The target was an HMA domain-containing protein from Lactobacillales.

Target sequence: MKQEIFVEGIKCEGCAKGVKEKFESVKGVESVSVDLKSKKVTVNAQSIVDKATFDAVLEGTKYSVVE

Starting nanobody, numbered sequentially along the chain: QVQLVESGGGLVQPGGSLRLSCAASGITAKNYAMGWYRQAPGKQRELVARSRGNGGTEYADSVKGRFTISRDNDKSTVYLQMNSLKPEDTAVYYCNIRWFDPRLGYATESWGQGTQVTVSS

The predicted pose of the binder on its target:
Amino acid sequence: MKQEIFVEGIKCEGCAKGVKEKFESVKGVESVSVDLKSKKVTVNAQSIVDKATFDAVLEGTKYSVVE
Amino acid sequence: QVQLVESGGGLVQPGGSLRLSCAASGITAKNYAMGWYRQAPGKQRELVARSRGNGGTEYADSVKGRFTISRDNDKSTVYLQMNSLKPEDTAVYYCNIRWFDPRLGYATESWGQGTQVTVSS
């Protein structure tokens, strides 16, 4: 199942890799891709993941999930 | 176990001010967000304000410019300064703490018992 999550603060390849690694640590996530230009993160997972989980996994970073 | 203790609610006239506090204990997570939600009778619980570990803040549109969230990380305490209160702000206000648990792989939350705020002439 695919979800699109918008993330504020992604400015470069290093930022994108950091967000990708964080989202990949969420249970049931199979793949993550980041579009730097649009700030869009596409997550493929076994089931729908609560957006609160993606926001929580970014806690302590300079990135945050946009509503 | 994370425990949240809220205080500062009460009855106030329109235009008045209140300050809520919420102290957390038992936190083992290094990075967490704390915030305030409210629920009026017959309505769903809604986010009022959130303070993030990176210093970021978030407000509901209906309270922007009137409410201010602040945080004392040394005391694991979050505050909500509520100015220019309106009857529409009448609700039970709940403290919330949220963090990512890497062992579980998803978000974990804890909630306070709630404190009543009533704005009435």
């Amino acid at each position: 199942m695919k979800q699109e999550i918008f993330v504020e603060g992604i400015k470069c390849e290093g930022c994108a890799k950091g967000v990708k690694e964080k989202f990949e640590s969420v249970k049931g996530v199979e793949s993550v891709s980041v579009d730097l230009k649009s700030k869009k993160v596409t997550v493929n997972a076994q089931s729908i993941v609560d957006k609160a989980t993606f926001d929580a996994v970014l806690e302590g970073t300079k990135y945050s999930v946009v509503e | 176990q994370v425990q949240l203790v809220e205080s500062g609610g009460g009855l106030v006239q329109p235009g008045g001010s209140l300050r809520l506090s919420c102290a957390a204990s038992g936190i083992t997570a290094k990075n967490y967000a704390m915030g305030w939600y409210r629920q009026a009778p017959g309505k769903q619980r809604e986010l009022v304000a959130r303070s993030r570990g990176n210093g970021g803040t978030e407000y509901a549109d209906s309270v922007k410019g009137r409410f201010t969230i602040s945080r004392d990380n040394d005391k694991s305490t979050v505050y909500l300064q509520m100015n220019s209160l309106k009857p529409e702000d009448t609700a039970v206000y709940y403290c919330n703490i949220r963090w990512f648990d890497p062992r579980l792989g998803y978000a974990t939350e804890s909630w306070g018992q709630g404190t009543q705020v009533t704005v009435s002439s």

All structures and effects on binding described here were computed by a model, not measured.

## Round 1: G53S+G105E

The first edits, G53S+G105E, replaced two binder glycines whose backbones hydrogen-bonded to the target, Gly53 to Glu59 and Gly105 to Lys27. The modelled interface improved, and this design became the running best.

Both backbone bonds survived. Ser53 added a hydrogen bond and packing with target Glu59, while Glu105 lay against target Val26 and Lys27. Next door, binder Tyr106 gained contacts with target Val49 and Asp50. Side chains probably filled space the glycines had left empty, though neither edit could be credited alone.

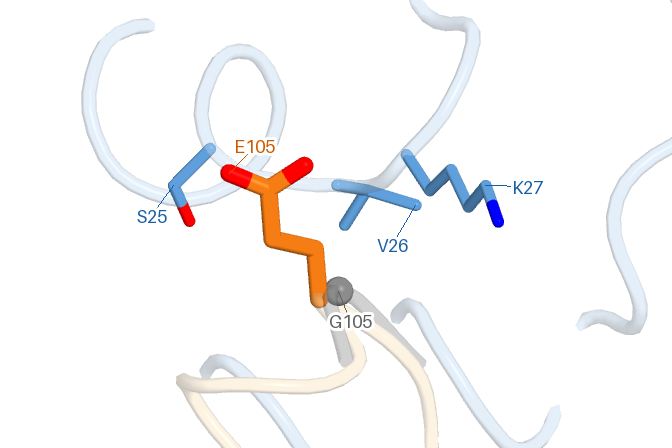
G105E, with the old residue in gray, the new one in orange, and target Ser25, Val26 and Lys27 in blue. In every panel, a dashed line is a polar contact in that particular model; the description keeps to bonds found in a majority of the models.

## Round 2: F100M+E105T

Next, F100M+E105T changed the new glutamate along with binder Phe100, which rested on target Val26, Thr53, Ala56 and Val57. The predicted effect was strongly negative. The model could not place the binder reliably, leaving no contacts to read. Losing a broad ring from a largely hydrophobic patch was one plausible cause.

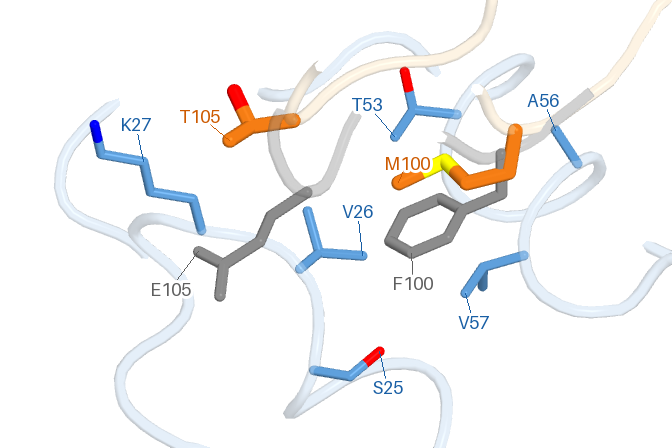
F100M+E105T beside target Ser25, Val26, Lys27, Thr53, Ala56 and Val57.

## Round 3: R98M+L104W

Before R98M+L104W, binder Arg98 lay against target Ala52 and Ala56 and formed a salt bridge with Asp55, while Leu104 only grazed target Lys27. The variant came out far behind in the prediction.

Met98 kept the packing but lost the bridge, and Trp104 gained nothing. Binder Glu58 also ended up near target Asp55, a like charge. This acidic spot seemed to need a positive partner.

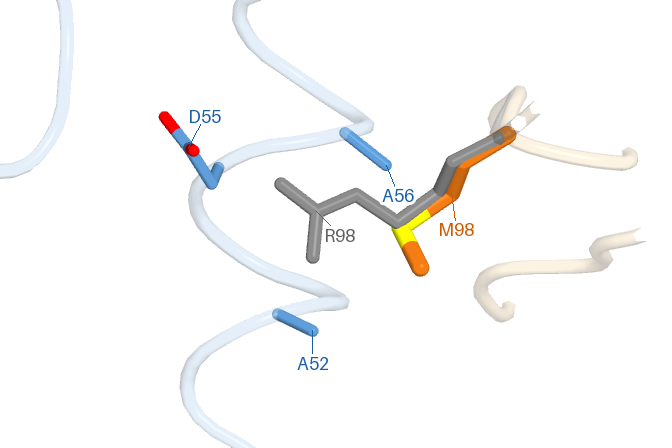
R98M with target Ala52, Asp55 and Ala56.

## Round 4: E105R

The single edit E105R reversed the charge of binder Glu105, which touched target Val26 and Lys27 and shared a backbone hydrogen bond with the latter. The predicted effect was positive, and Arg105 joined Ser53 in the running best.

Arginine retained those contacts and added a hydrogen bond to the backbone of target Ser25. That was the likely advantage, since its side chain can donate to a backbone carbonyl and a charged glutamate cannot.

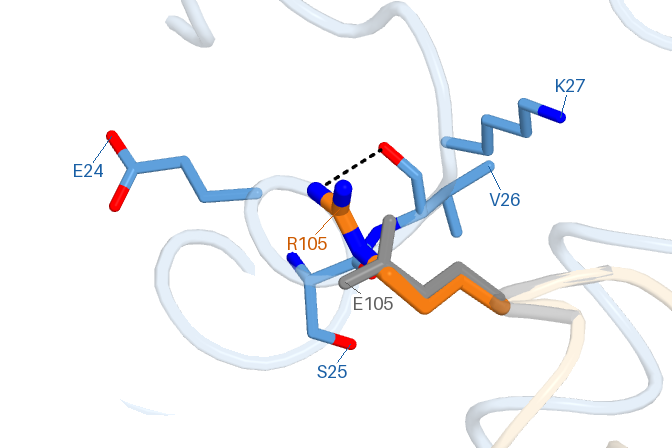
E105R near target Glu24, Ser25, Val26 and Lys27.

## Round 5: N31S+F100L+A107M

N31S+F100L+A107M altered binder Asn31, which touched target Glu59 and Gly60, Phe100 on the hydrophobic patch, and Ala107, which held target Thr53 through packing and a backbone bond. The modelled interface deteriorated sharply.

On the target, Ser31 no longer reached Gly60, and Leu100 lost Val26 and Thr53. Met107 spread onto target Ala52 and Ala56, while binder Arg98 lost both alanines and its salt bridge. Methionine may have crowded out a more useful neighbour.

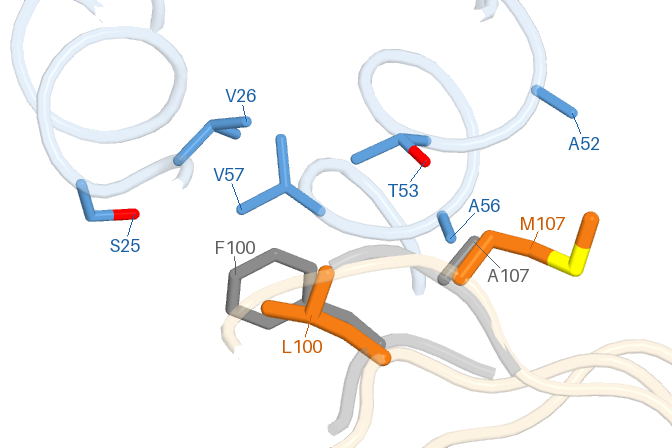
F100L+A107M among target Ser25, Val26, Ala52, Thr53, Ala56 and Val57.

## Round 6: S53T+N54D

In the binder's CDR2, S53T+N54D replaced Ser53, by then hydrogen-bonded to target Glu59 and Gly60, and Asn54, bonded to the backbone of target Thr61. The pair fell far behind in the prediction, with no trustworthy binding arrangement. Aspartate may have hurt by swapping a hydrogen-bond donor for a negative charge near target Glu59, or threonine's extra methyl may have fitted poorly.

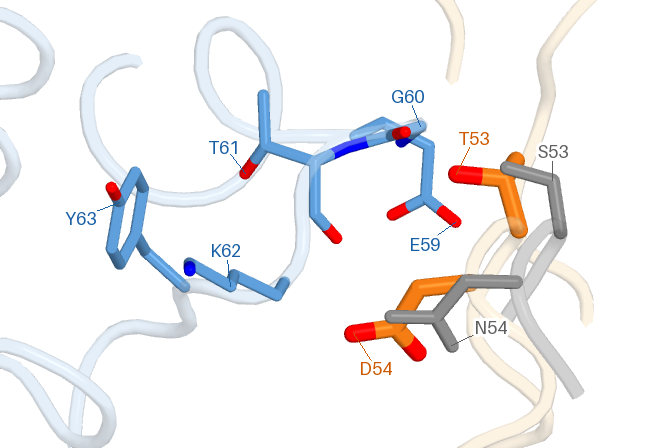
S53T+N54D laid onto the earlier design's pose, with target Glu59 through Tyr63.

## Round 7: F100L

This round applied F100L alone to the binder ring covering target Val26, Thr53, Ala56 and Val57. Its predicted effect was large and negative, and the binder's placement became uncertain. Hydrophobicity alone was apparently insufficient, perhaps because leucine lacks phenylalanine's reach and flat face.

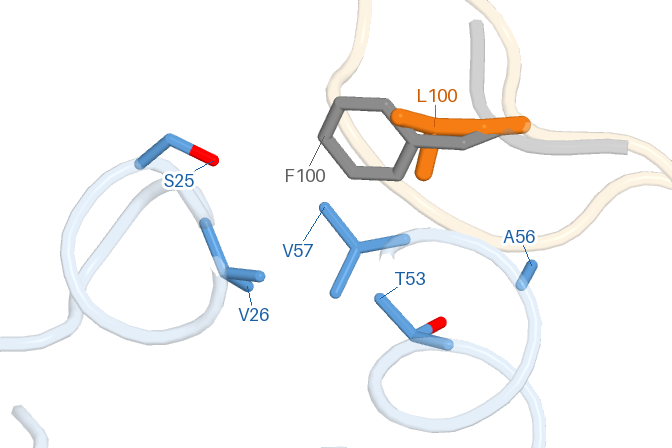
F100L with target Ser25, Val26, Thr53, Ala56 and Val57.

## Round 8: R105G+E109D

R105G+E109D removed the binder arginine lying along target Ser25, Val26 and Lys27, and shortened binder Glu109, which had no lasting contact with the target. The modelled interface deteriorated greatly.

Gly105 kept only the backbone bond to target Lys27, and Asp109 remained uninvolved. Binder Tyr106 let go of target Val49 and Asp50, and binder Arg98 lost its salt bridge, suggesting that the disturbance spread through CDR3.

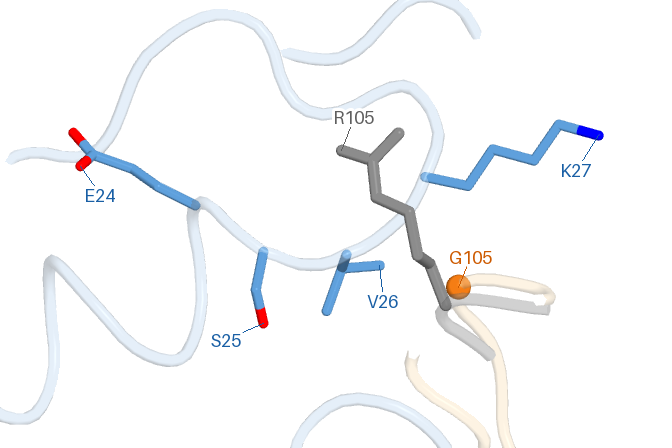
R105G beside target Glu24, Ser25, Val26 and Lys27.

## Round 9: A33I+F100Y+R105G

In A33I+F100Y+R105G, the same arginine was removed, Phe100 received a hydroxyl over the hydrophobic patch, and binder Ala33, which just brushed target Glu59, grew larger. The prediction put this design well behind the running best.

Ile33 packed against target Glu59, and Tyr100 kept the ring's contacts while bonding to the backbone of target Ser25. However, the side-chain contacts of position 105 vanished, and binder Tyr106 again lost target Val49 and Asp50. Those losses may have outweighed the gains, so tyrosine's own effect stayed unknown.

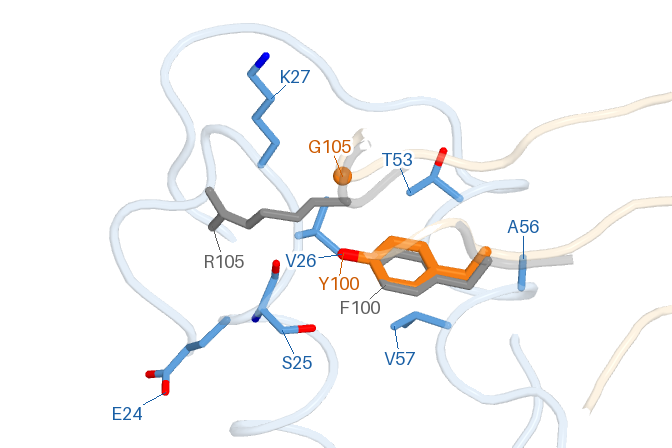
F100Y+R105G with target Glu24 through Lys27, Thr53, Ala56 and Val57.

## Round 10: R98Y+F100W

R98Y+F100W put large aromatics in place of binder Arg98, the partner of target Asp55, and Phe100 on the adjacent patch. The predicted effect was heavily negative.

Tyr98 offered target Asp55 a hydrogen bond instead of a salt bridge, and Trp100 missed target Thr53. Binder Arg50 gained a salt bridge to target Glu67, but binder Glu109 approached the like-charged target Asp50, and contacts with target Gly60 disappeared. Lost charge and added bulk probably both mattered.

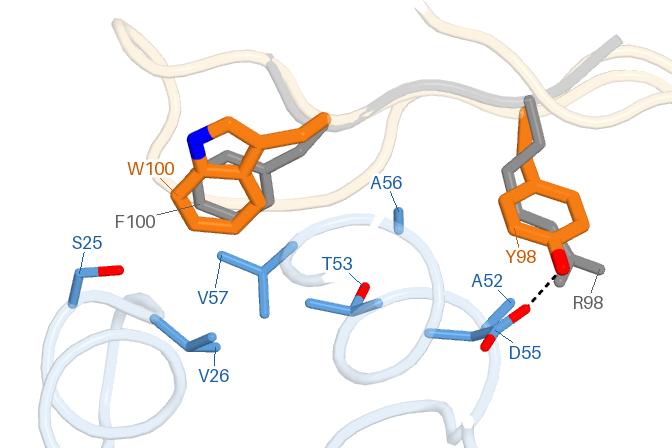
R98Y+F100W among target Ser25, Val26, Ala52, Thr53, Asp55, Ala56 and Val57.

## Round 11: A33R+F100W+Y106L

A33R+F100W+Y106L changed binder Ala33 at the edge of target Glu59, Phe100 on its patch, and Tyr106, which touched target Val49 and Thr53 and bonded to the Asp50 backbone. This variant came out behind in the prediction.

Arg33 only skimmed target Asp55 and Glu59. Trp100 gained target Ser25 but lost Thr53 and Ala56, and Leu106 traded the tyrosine's contacts for target Lys27. Binder Ala107 also lost its bond to target Thr53, so CDR3 seemed less well seated on that helix.

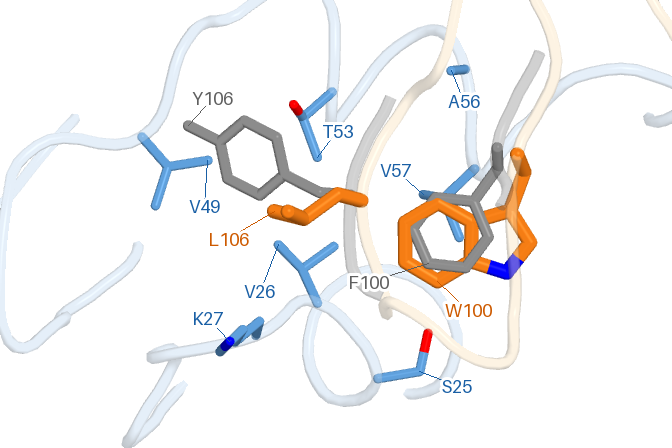
F100W+Y106L with target Ser25 through Lys27, Val49, Thr53, Ala56 and Val57.

## Round 12: Y32M+A33G+R98W

Y32M+A33G+R98W replaced binder Tyr32 and Ala33, both scarcely touching target Glu59, and Arg98, which spanned target Ala52, Asp55 and Ala56. The modelled interface deteriorated severely.

Trp98 retained only target Ala56, and binder Arg52 lost its salt bridge to target Glu59. Poorer charge pairing was again a likely reason, although position 98 was never edited alone.

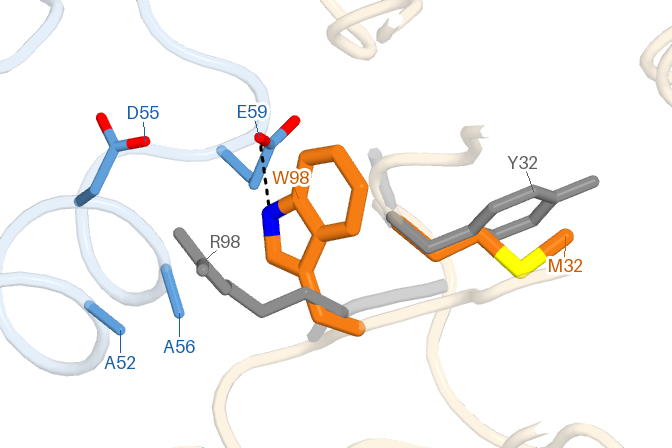
Y32M+R98W near target Ala52, Asp55, Ala56 and Glu59.

## Round 13: S53R+W99V

S53R+W99V exchanged binder Ser53, bonded to target Glu59 and Gly60, and Trp99, which made only glancing contact with target Ala56. A large negative effect was predicted.

Arg53 kept the backbone bond and packing with target Glu59, but lost serine's other hydrogen bonds and formed no salt bridge. A small hydroxyl may have suited this loop better than a long, charged side chain. Val99 made no stable contact, and removing tryptophan may also have unsettled CDR3.

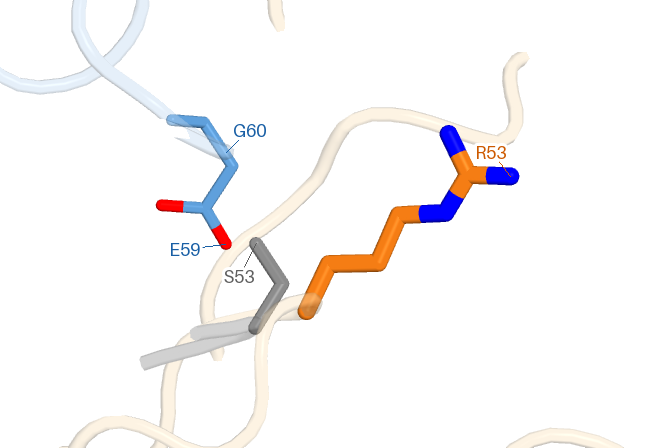
S53R with target Glu59 and Gly60.

## Round 14: N31Q

N31Q added a methylene to binder Asn31, which rested against target Glu59 and Gly60. The prediction was essentially unchanged, and the running best kept asparagine. Gln31 touched the same residues, suggesting that either amide fitted.

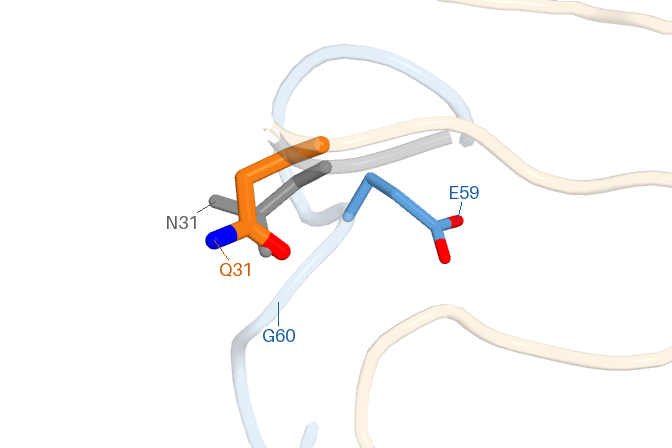
N31Q beside target Glu59 and Gly60.

## Round 15: N31Q+G56R+T108V

N31Q+G56R+T108V combined that edit with changes to binder Gly56 and Thr108, neither of which consistently touched the target. The design came out ahead in the prediction, and all three edits entered the running best.

Arg56 hydrogen-bonded to the backbones of target Thr61 and Tyr63 and to Ser64, and lay against Lys62. Binder Glu58 also bonded to target Ser64, although binder Ser53 lost its bond to target Gly60. Gln31's contacts became faint, and Val108 stayed clear. Arg56 was the likeliest contributor, but no variant isolated it.

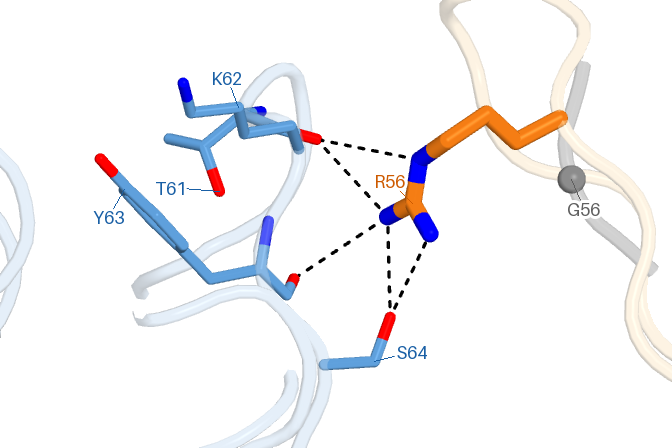
G56R with target Thr61, Lys62, Tyr63 and Ser64.

## Round 16: R105G

Applied alone, R105G removed the binder side chain that bonded to target Ser25 and leaned on Val26 and Lys27. The modelled interface deteriorated.

The backbone bond to target Lys27 persisted, but binder Tyr106 once more lost target Val49 and Asp50. The side chain at 105 thus appeared both to contact the target and to help position its neighbour.

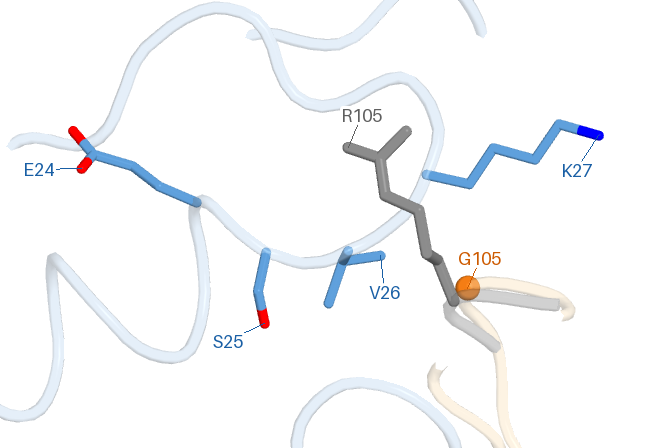
R105G near target Glu24, Ser25, Val26 and Lys27.

## Round 17: R56D+E58Q+F100I

R56D+E58Q+F100I changed binder Arg56 along target Thr61 through Ser64, Glu58 at target Ser64, and Phe100, then resting on target Val26, Ala56 and Val57. The variant landed far behind in the prediction, and the model found no dependable placement. Aspartate could not donate arginine's hydrogen bonds and isoleucine lacked the ring, so either could have contributed.

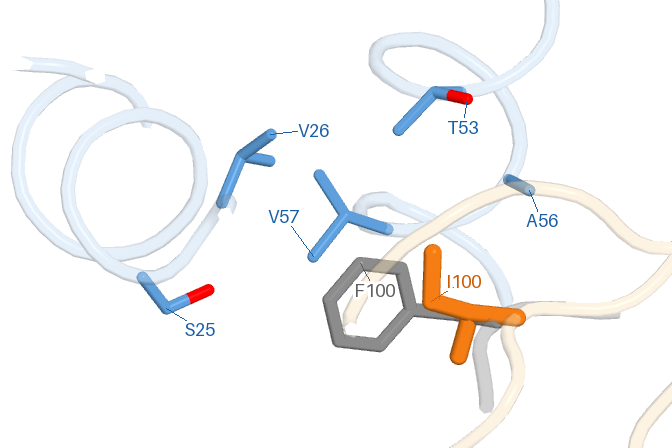
F100I with target Ser25, Val26, Thr53, Ala56 and Val57.

## What the target wanted

The overall best was the design from round 15, carrying N31Q+G53S+G56R+G105R+T108V relative to the start. It came out far ahead of the starting nanobody in the prediction, with a confidently modelled interface.

Final sequence: QVQLVESGGGLVQPGGSLRLSCAASGITAKQYAMGWYRQAPGKQRELVARSRSNGRTEYADSVKGRFTISRDNDKSTVYLQMNSLKPEDTAVYYCNIRWFDPRLRYAVESWGQGTQVTVSS

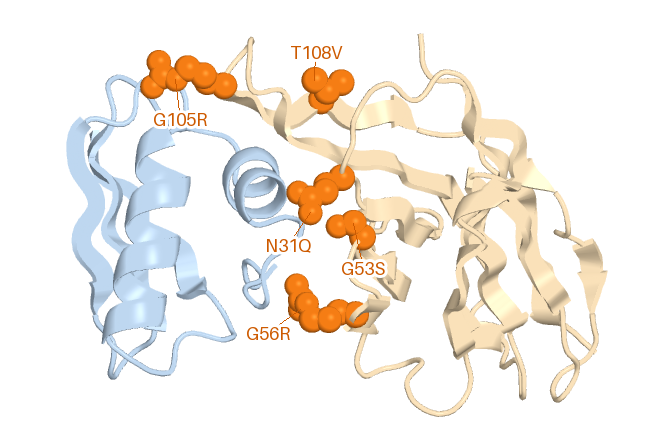
The final complex, with the target in pale blue, the binder in pale orange, and side chains that differ from the start as orange spheres.

The predictions favored phenylalanine at binder position 100, over target Val26, Ala56 and Val57. Around that hydrophobic centre they favored positive charges facing the target's acids: binder Arg98 and Arg50 paired with target Asp55 and Glu67, and binder Arg52 with target Asp55 and Glu59.

Along the target loop from Glu59 to Ser64, they favored hydrogen-bond donors on the binder, with a small serine at 53, asparagine at 54 and a far-reaching arginine at 56. In CDR3 they favored Arg105 against target Ser25 through Lys27, Tyr106 against target Val49, Asp50 and Thr53, and a small Ala107 bonded through its backbone to target Thr53.

They argued most directly against leucine at binder position 100 and glycine at 105, each tested alone. Combined edits also suggested avoiding other replacements for Phe100, neutral residues at 98, aspartate at 54 or 56, and extra bulk at 53 or 107. Overall, the predictions favored adding contacts where the binder had only glycine, while leaving the central ring and its neighbouring salt bridges intact.